# Designing a nanobody against ribosomal protein bS6

The surface this nanobody covers is built mostly from β-strands, with some adjoining loop, and mixes nonpolar side chains with charged and polar ones. It belongs to the small ribosomal subunit protein bS6 from Candidatus Coatesbacteria.

Target sequence: MRDYETTVVLSPELEADRLEAKLDGLRQLFGEGVEIKDQGVQKLAYPINHHTQARYLMVFHKNEPERIADIEAKLRLDESVIRFLTCRGE

Starting nanobody: DVQLVESGGGLVQPGGSLRLSCAASESISSFYFMAWYRQGPGEQRELVAVISLRGRTKYADSVKGRFTISRDNAKNMVYLLMSNLRPEDTAVYYCNRGFFEPWGQGTQVTVSS

The predicted pose of the binder on its target:
Amino acid sequence: MRDYETTVVLSPELEADRLEAKLDGLRQLFGEGVEIKDQGVQKLAYPINHHTQARYLMVFHKNEPERIADIEAKLRLDESVIRFLTCRGE
Amino acid sequence: DVQLVESGGGLVQPGGSLRLSCAASESISSFYFMAWYRQGPGEQRELVAVISLRGRTKYADSVKGRFTISRDNAKNMVYLLMSNLRPEDTAVYYCNRGFFEPWGQGTQVTVSS
């Protein structure tokens, strides 16, 4: 078990019920005890897939290192996830 | 509005070292991630290094082992220590809070014999 910090950049166009369902899915993906800080929709530093804004999530989670690749593979397949980045430390 | 000001760039010989600084106009503790990007001649801007609020880091493969990102939250500073510089490290280097605005003006690093 190690501590990780993942930023997840979401499409800004999710309506409230879809956003809550997305957040629940992320909690299940990252595992029990995950903490998601929703920083709201903010202006992107550069356009990504025609988006100029995106929802900024900070995710604090504990996982075994071998699970990180699977988590990121699933994020990569999620069409509402524009970008993500995980810091592993050291 | 938050302002980011990069400094410390310059002309350096291959194998040399430079330390870049990024001064923020507001507390960087509220940004969570801080990052350095670079843009070489005719290239797209690329992520070089990231540091999380708790000091965890990630580096591009091309700079791993040579560059060190650090942050001083009390001084609102982010640093990039660059060692064993190569000509391909020549770029304008930008400090940023990850994927989101703002950008600083950038600082030029030129590695040339």

All structures and binding effects here are computed predictions, not measurements. Residues are numbered sequentially along each chain, not by an antibody scheme. Edits always belong to the binder, and each design is made from and compared with the baseline, the best design so far.

## Design 1

Q: Phe33, in CDR1, lies against target Glu5, Thr7, Met58, Leu85 and Cys87. What does Phe33→Tyr do?

A: It is predicted to be very harmful, and no reliable binding pose emerges. Tyrosine adds only a hydroxyl, so this largely nonpolar spot probably lacks either room or a hydrogen-bond partner for it.

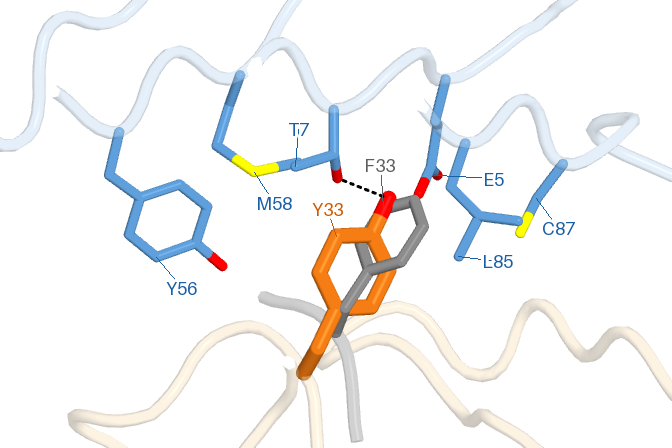
Phe33→Tyr near target Glu5, Thr7, Met58, Leu85 and Cys87, with the old side chain gray, the new one orange and target residues blue. Dashes in these pictures mark polar contacts in a single prediction; the text follows the consensus of the predictions, so the two can differ.

## Design 2

Q: Ser52 in CDR2 hydrogen-bonds to target Glu5 and touches Cys87, while Arg97 in CDR3 hydrogen-bonds to target Gln42. How does Ser52→Lys + Arg97→Ile fare?

A: The pair is predicted to be strongly harmful, leaving the binder's placement uncertain. Lysine may be too long for serine's niche, and isoleucine cannot make arginine's hydrogen bond. Either could be responsible.

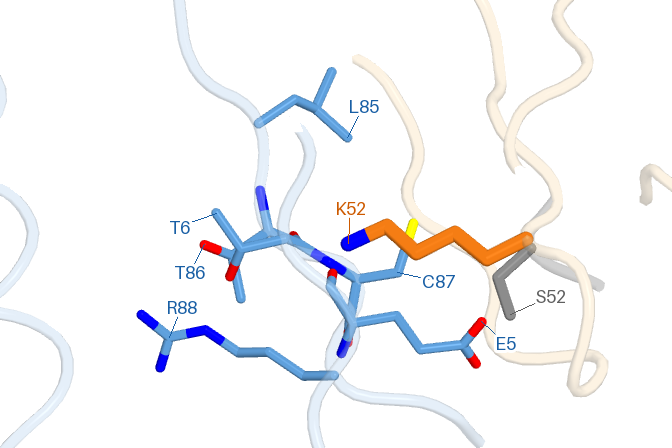
Ser52→Lys laid onto the earlier pose, near target Glu5, Leu85 and Cys87.

## Design 3

Q: Phe100, in CDR3, rests against target Val9, Gln42, Leu44, Ala54 and Tyr56. What follows from Phe100→Asp?

A: This edit is predicted to be very harmful, with no dependable complex. Aspartate probably gives up the ring's hydrophobic contact and brings a charge into a patch with nothing to balance it.

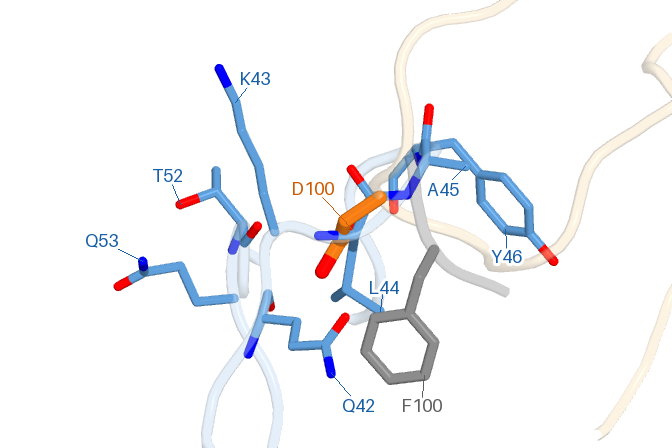
Phe100→Asp laid onto the earlier pose, near target Gln42, Lys43, Leu44 and Ala45.

## Design 4

Q: Leu53, in CDR2, only grazes target Glu5. What is the effect of Leu53→Ala?

A: It is predicted to be harmless but no improvement, so the baseline stays. Ala53 hydrogen-bonds to target Glu5 through its backbone, and binder Arg54 gains a salt bridge with target Glu35. The leucine side chain seems to contribute little in this pose.

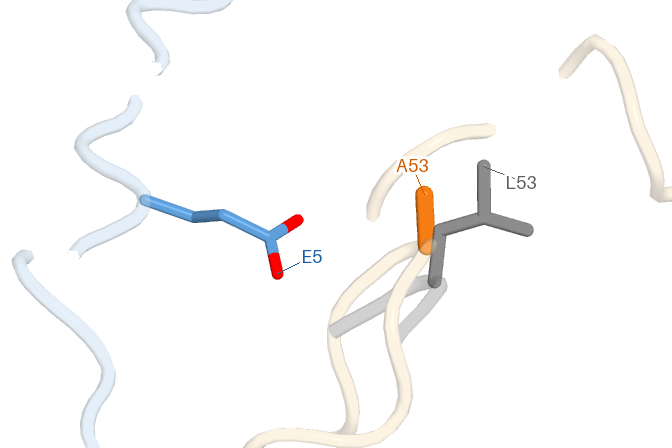
Leu53→Ala beside target Glu5.

## Design 5

Q: Phe31 in CDR1 makes a backbone hydrogen bond to target Tyr56. Arg56 in CDR2 forms a salt bridge and a hydrogen bond with target Asp3 and touches Cys87 and Arg88. Phe100 covers the target patch around Val9 and Leu44. What about Phe31→Asp + Arg56→Phe + Phe100→Leu?

A: Together they are predicted to be helpful, and all three enter the baseline. Phe56 spreads across target Asp3, Tyr4, Glu5, Cys87, Arg88 and Gly89. Leu100 keeps contact with target Gln42 and Tyr56, and Asp31 just brushes target Gln39. Binder Leu53 now reaches target Met58 and Phe60, which binder Tyr32 leaves for target Tyr56. The ring's broad contact may outweigh the lost salt bridge, but this design cannot apportion the credit.

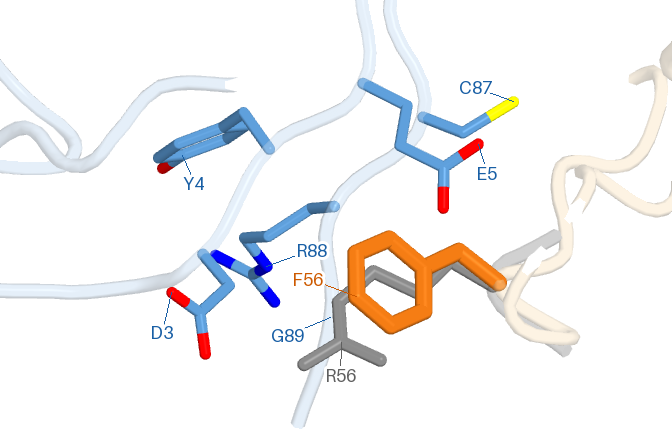
Arg56→Phe among target Asp3, Tyr4, Glu5, Cys87, Arg88 and Gly89.

## Design 6

Q: Tyr32 leans on target Tyr56, and Leu53 on target Met58 and Phe60. Arg54, in CDR2, now forms a salt bridge with target Glu5 and hydrogen-bonds to the backbone of target Tyr4. What does Tyr32→Leu + Leu53→Asn + Arg54→Tyr do?

A: The combination is predicted to be severely harmful, and the binder finds no convincing pose. An aromatic contact, a nonpolar contact and a charge pair are all disturbed at once, so none can be singled out.

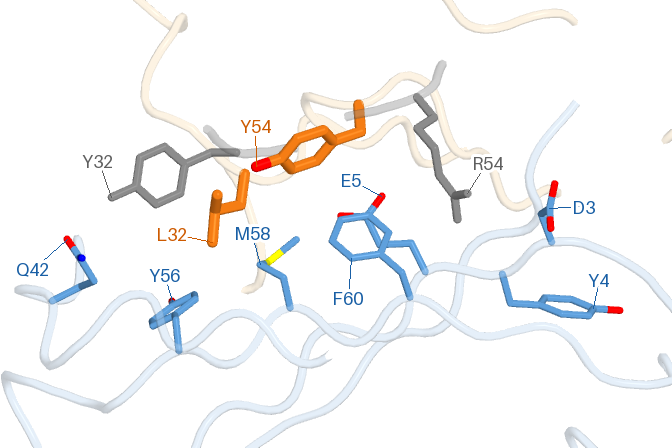
Arg54→Tyr and Tyr32→Leu, with target Tyr4, Glu5, Gln42 and Tyr56.

## Design 7

Q: Phe33 touches target Thr7 and Leu85, and Arg54 pairs with target Glu5. Glu101, in CDR3, lies along target Lys43, hydrogen-bonded backbone to backbone. How does Phe33→Asp + Arg54→Lys + Glu101→Asp fare?

A: It is predicted to be very harmful. Asp33 hydrogen-bonds to target Thr7 but puts a negative charge near target Glu5. Lys54, though positive, retains neither the salt bridge nor the bond to target Tyr4. Asp101 keeps glutamate's contacts, which makes the other two edits the likelier causes.

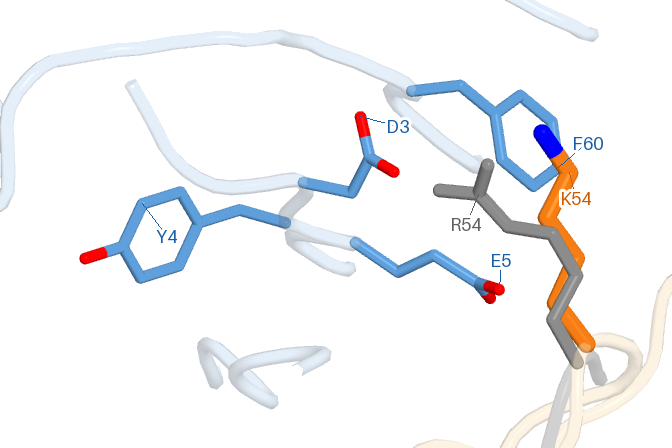
Arg54→Lys near target Asp3, Tyr4, Glu5 and Phe60.

## Design 8

Q: Val50, in CDR2, sits against target Leu85 and Cys87. Leu53 meets target Met58 and Phe60, and Glu101 meets target Lys43. What follows from Val50→Trp + Leu53→Asp + Glu101→Leu?

A: The prediction is that these edits are very harmful, with no trustworthy pose. Tryptophan may crowd valine's space, and aspartate brings charge to a nonpolar contact close to acidic target Glu5. Their separate effects are unknown.

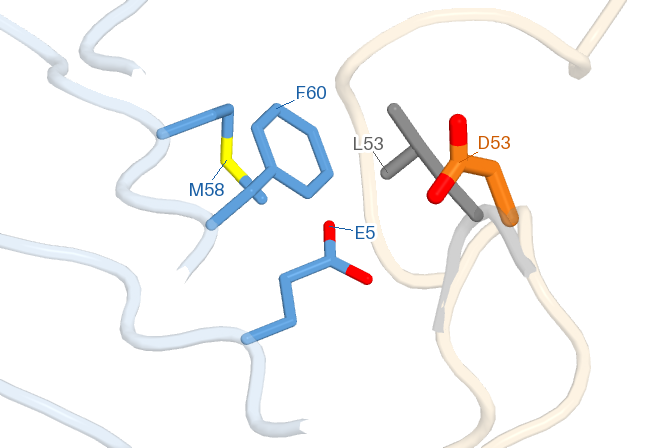
Leu53→Asp near target Glu5, Met58 and Phe60.

## Design 9

Q: Phe56 covers target Asp3 to Glu5 and Cys87 to Gly89. What happens with Phe56→Arg, which restores the starting residue?

A: The reversal is predicted to be strongly harmful. Arg56 forms salt bridges with target Asp3 and Glu5, but binder Arg54 loses its own bridge to Glu5 and its bond to target Tyr4, turning toward target Glu35. The two arginines may compete for one acidic spot. This single edit shows that the baseline's predicted binding depends on Phe56, and that adding salt bridges need not help.

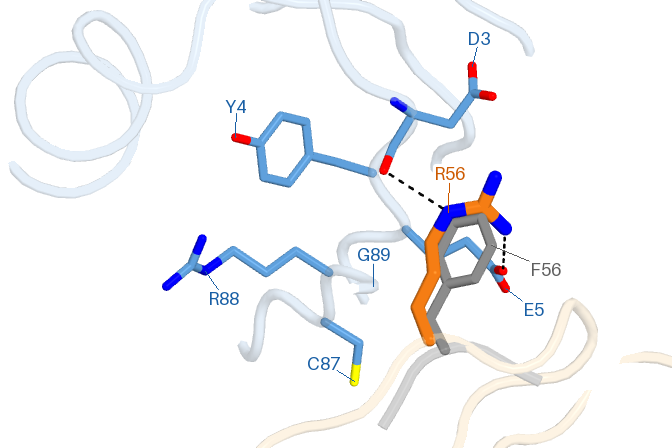
Phe56→Arg among target Asp3, Tyr4, Glu5, Cys87 and Arg88.

## Design 10

Q: Ser29, in CDR1, has no lasting contact with the target. What is the effect of Ser29→Ile?

A: It is predicted to be helpful and joins the baseline. Ile29 makes no lasting contact either, but binder Tyr32 gains a hydrogen bond to target Gln42. The branched side chain may favor a better shape for CDR1, although the contacts do not show how.

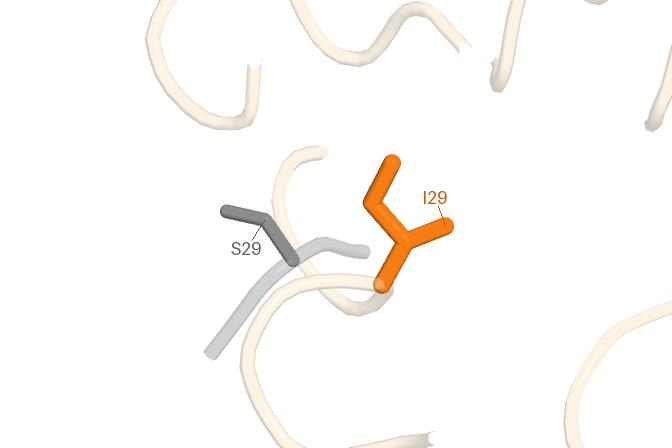
Ser29→Ile, with no target residue close enough to be drawn.

## Design 11

Q: Leu53 touches target Met58 and Phe60, Arg54 holds target Tyr4 and Glu5, and Leu100 touches target Gln42 and Tyr56. What about Leu53→Met + Arg54→Val + Leu100→Tyr?

A: This set is predicted to be very harmful. Met53 preserves leucine's contacts, but Val54 keeps only a backbone bond to target Glu5, and Tyr100 merely skims target Ala45. Binder Phe99 also loses target Leu85. Weakened contacts in both CDR2 and CDR3 plausibly share the blame.

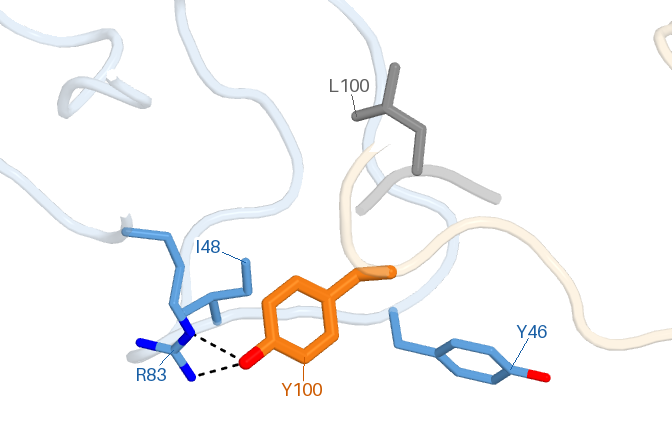
Leu100→Tyr with the old binder laid onto the new pose, near target Tyr46, Ile48 and Arg83.

## Design 12

Q: Asp31 lightly touches target Lys37, Gln39 and Met58, while Arg54 bonds to target Tyr4 and Glu5. What does Asp31→Ile + Arg54→Ile do?

A: Again the edits are predicted to be very harmful. Ile31 stays peripheral. Ile54 reaches target Phe60 but lacks the salt bridge and the bond to Tyr4, and binder Tyr32 loses its bond to target Gln42. Losing arginine's polar contacts is a likely cause, though it is not isolated.

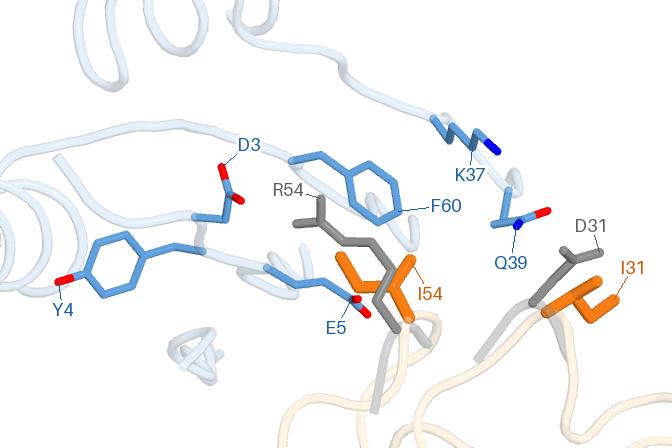
Arg54→Ile and Asp31→Ile, with target Tyr4, Glu5, Lys37, Gln39 and Phe60.

## Design 13

Q: Phe33 rests on target Thr7 and Leu85, Arg54 pairs with target Glu5, and Phe56 spans target Asp3 to Glu5 and Cys87 to Gly89. How does Phe33→Ile + Arg54→Asn + Phe56→Arg fare?

A: The trio is predicted to be severely harmful. Ile33 trades target Leu85 for Met58, Asn54 hydrogen-bonds to target Glu5, and Arg56 forms salt bridges with target Asp3 and Glu5. Removing the competing arginine does not rescue Arg56 here, although the other edits may carry costs of their own.

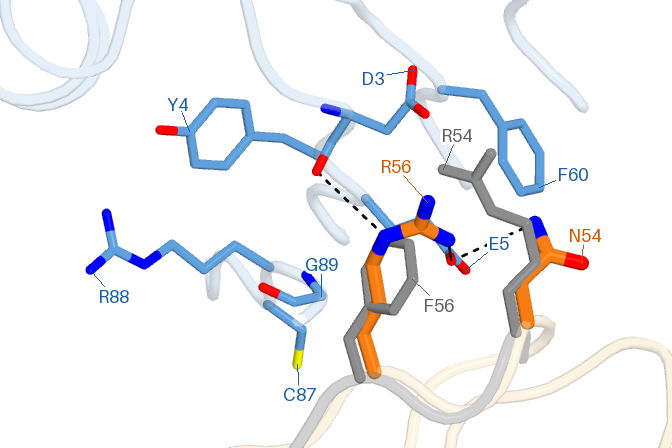
Phe56→Arg and Arg54→Asn, with target Asp3, Tyr4, Glu5, Cys87 and Arg88.

## Design 14

Q: Gly98, in CDR3, makes a backbone hydrogen bond to target Tyr56. What follows from Gly98→Ala?

A: The edit is predicted to be harmless, with no clear gain, and is not kept. The backbone bond survives, and binder Phe33 adds contacts with target Glu5, Thr6 and Met58. This position apparently has room for a side chain.

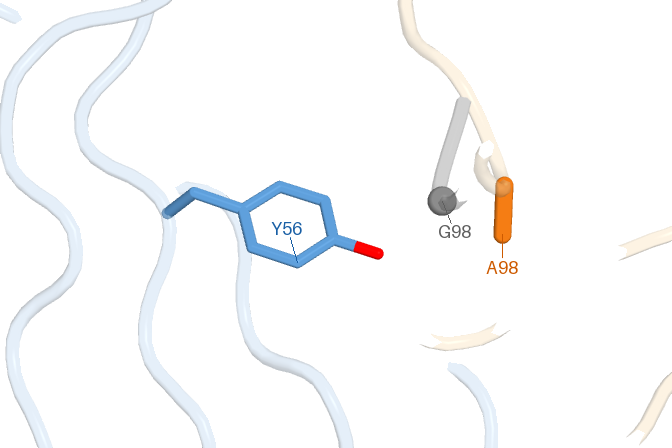
Gly98→Ala beside target Tyr56.

## Design 15

Q: Phe56 lies across target Asp3 to Glu5 and Cys87 to Gly89. What is the effect of Phe56→Leu?

A: It is predicted to be plainly harmful. Leu56 keeps most of these contacts but loses target Asp3. Binder Arg54 again gives up its bond to target Tyr4 and swaps its Glu5 salt bridge for one with target Glu35. Since neither leucine nor arginine substitutes well, the flat ring may both cover this surface and help position Arg54.

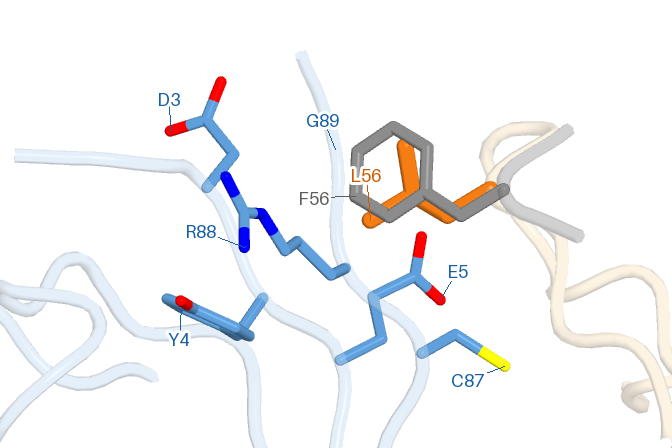
Phe56→Leu among target Asp3, Tyr4, Glu5, Cys87, Arg88 and Gly89.

## Design 16

Q: Tyr32 hydrogen-bonds to target Gln42 and leans on target Tyr56, while Phe56 covers the target surface around Tyr4 and Arg88. What about Tyr32→Phe + Phe56→Leu?

A: The pair is predicted to be harmful. Phe32 touches target Gln39 and Tyr56 but has no hydroxyl for Gln42, and binder Arg54 shifts as before. Phe56→Leu alone gives a similar outcome, so the hydroxyl's worth remains unclear.

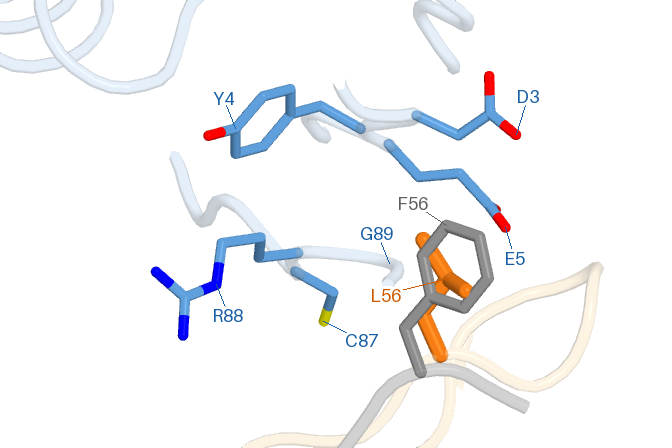
Phe56→Leu in this design, near target Tyr4, Glu5, Cys87 and Arg88.

## Design 17

Q: Gly98 bonds through its backbone to target Tyr56. Glu101 lies against target Lys43 and shares a backbone hydrogen bond with it. What does Gly98→Val + Glu101→Gly do?

A: These edits are predicted to be helpful, and both enter the baseline. Both backbone bonds persist. Binder Tyr32 gains target Gln39, and binder Phe33 gains target Glu5 and Thr6, while framework Trp103 loses its bond to target Ala45 and its contact with Tyr46. Valine may stiffen CDR3 while glycine lets it settle, but neither is tested alone.

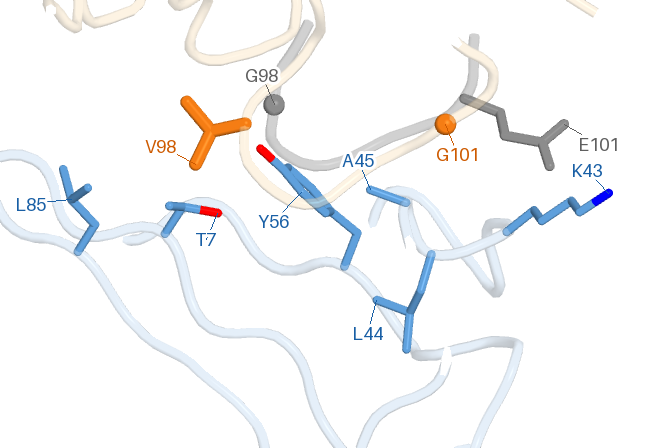
Glu101→Gly and Gly98→Val, with target Lys43, Leu44, Ala45 and Tyr56.

## Design 18

Q: Asp31 makes a backbone bond to target Gln39, and Tyr32 contacts target Gln39, Gln42 and Tyr56. Phe99, in CDR3, nestles among target Thr7, Val9, Arg83, Phe84 and Leu85, with a backbone bond to Ala45. How does Asp31→Glu + Tyr32→Ser + Phe99→Asn fare?

A: The combination is predicted to be very harmful. Glu31 keeps the backbone bond, but Ser32 only grazes target Met58, and Asn99 is left with a backbone bond to target Tyr56. Small polar side chains probably cannot replace the surface that the two rings bury.

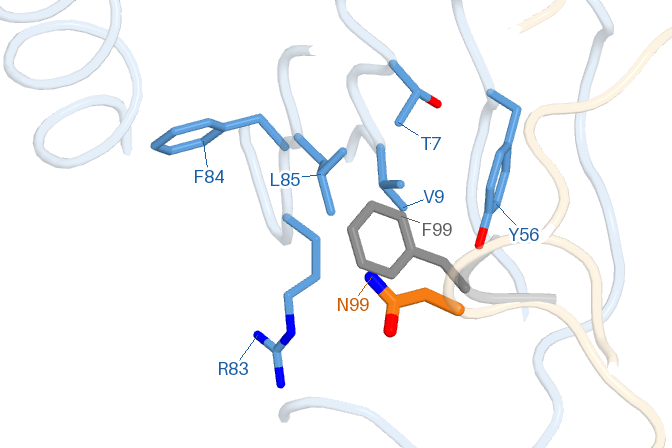
Phe99→Asn near target Thr7, Val9, Arg83, Phe84 and Leu85.

## What the target wants

The best overall is Design 17, which carries Ser29→Ile + Phe31→Asp + Arg56→Phe + Gly98→Val + Phe100→Leu + Glu101→Gly. It is predicted to bind far better than the starting nanobody, with a confidently modelled interface.

Final nanobody: DVQLVESGGGLVQPGGSLRLSCAASESIISDYFMAWYRQGPGEQRELVAVISLRGFTKYADSVKGRFTISRDNAKNMVYLLMSNLRPEDTAVYYCNRVFLGPWGQGTQVTVSS

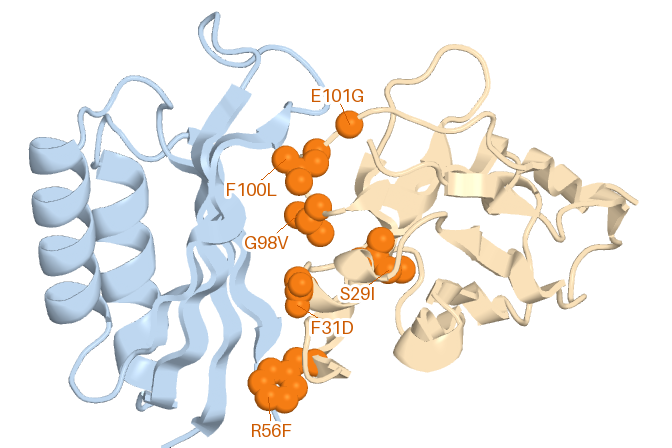
The final complex, with the target pale blue, the binder pale orange and side chains that differ from the start as orange spheres.

The predictions favor nonpolar cover for the target's strands: binder Phe33 and Val50 over target Leu85 and Cys87, Leu53 against target Met58 and Phe60, and Phe99 by target Val9 and Leu85. Position 100 suits a hydrophobic residue such as leucine, and Tyr32 supplies a ring beside target Tyr56.

Around target Glu5, they favor a small hydrogen-bonding Ser52, Arg54 for the salt bridge, and phenylalanine at binder position 56. Support for Phe33 and Phe56 comes from single edits, whereas that for positions 32, 50, 52, 53, 54 and 99 rests on contacts and combined edits. Val98 and Gly101 bond through their backbones, and Ile29 appears to help indirectly.

The predictions argue against tyrosine at binder position 33, aspartate at 100, and arginine or leucine at 56. More tentatively, they discourage acidic side chains near target Glu5, extra bulk at 50 and 52, replacing Arg54, and trading the rings at 32 and 99 for small polar residues.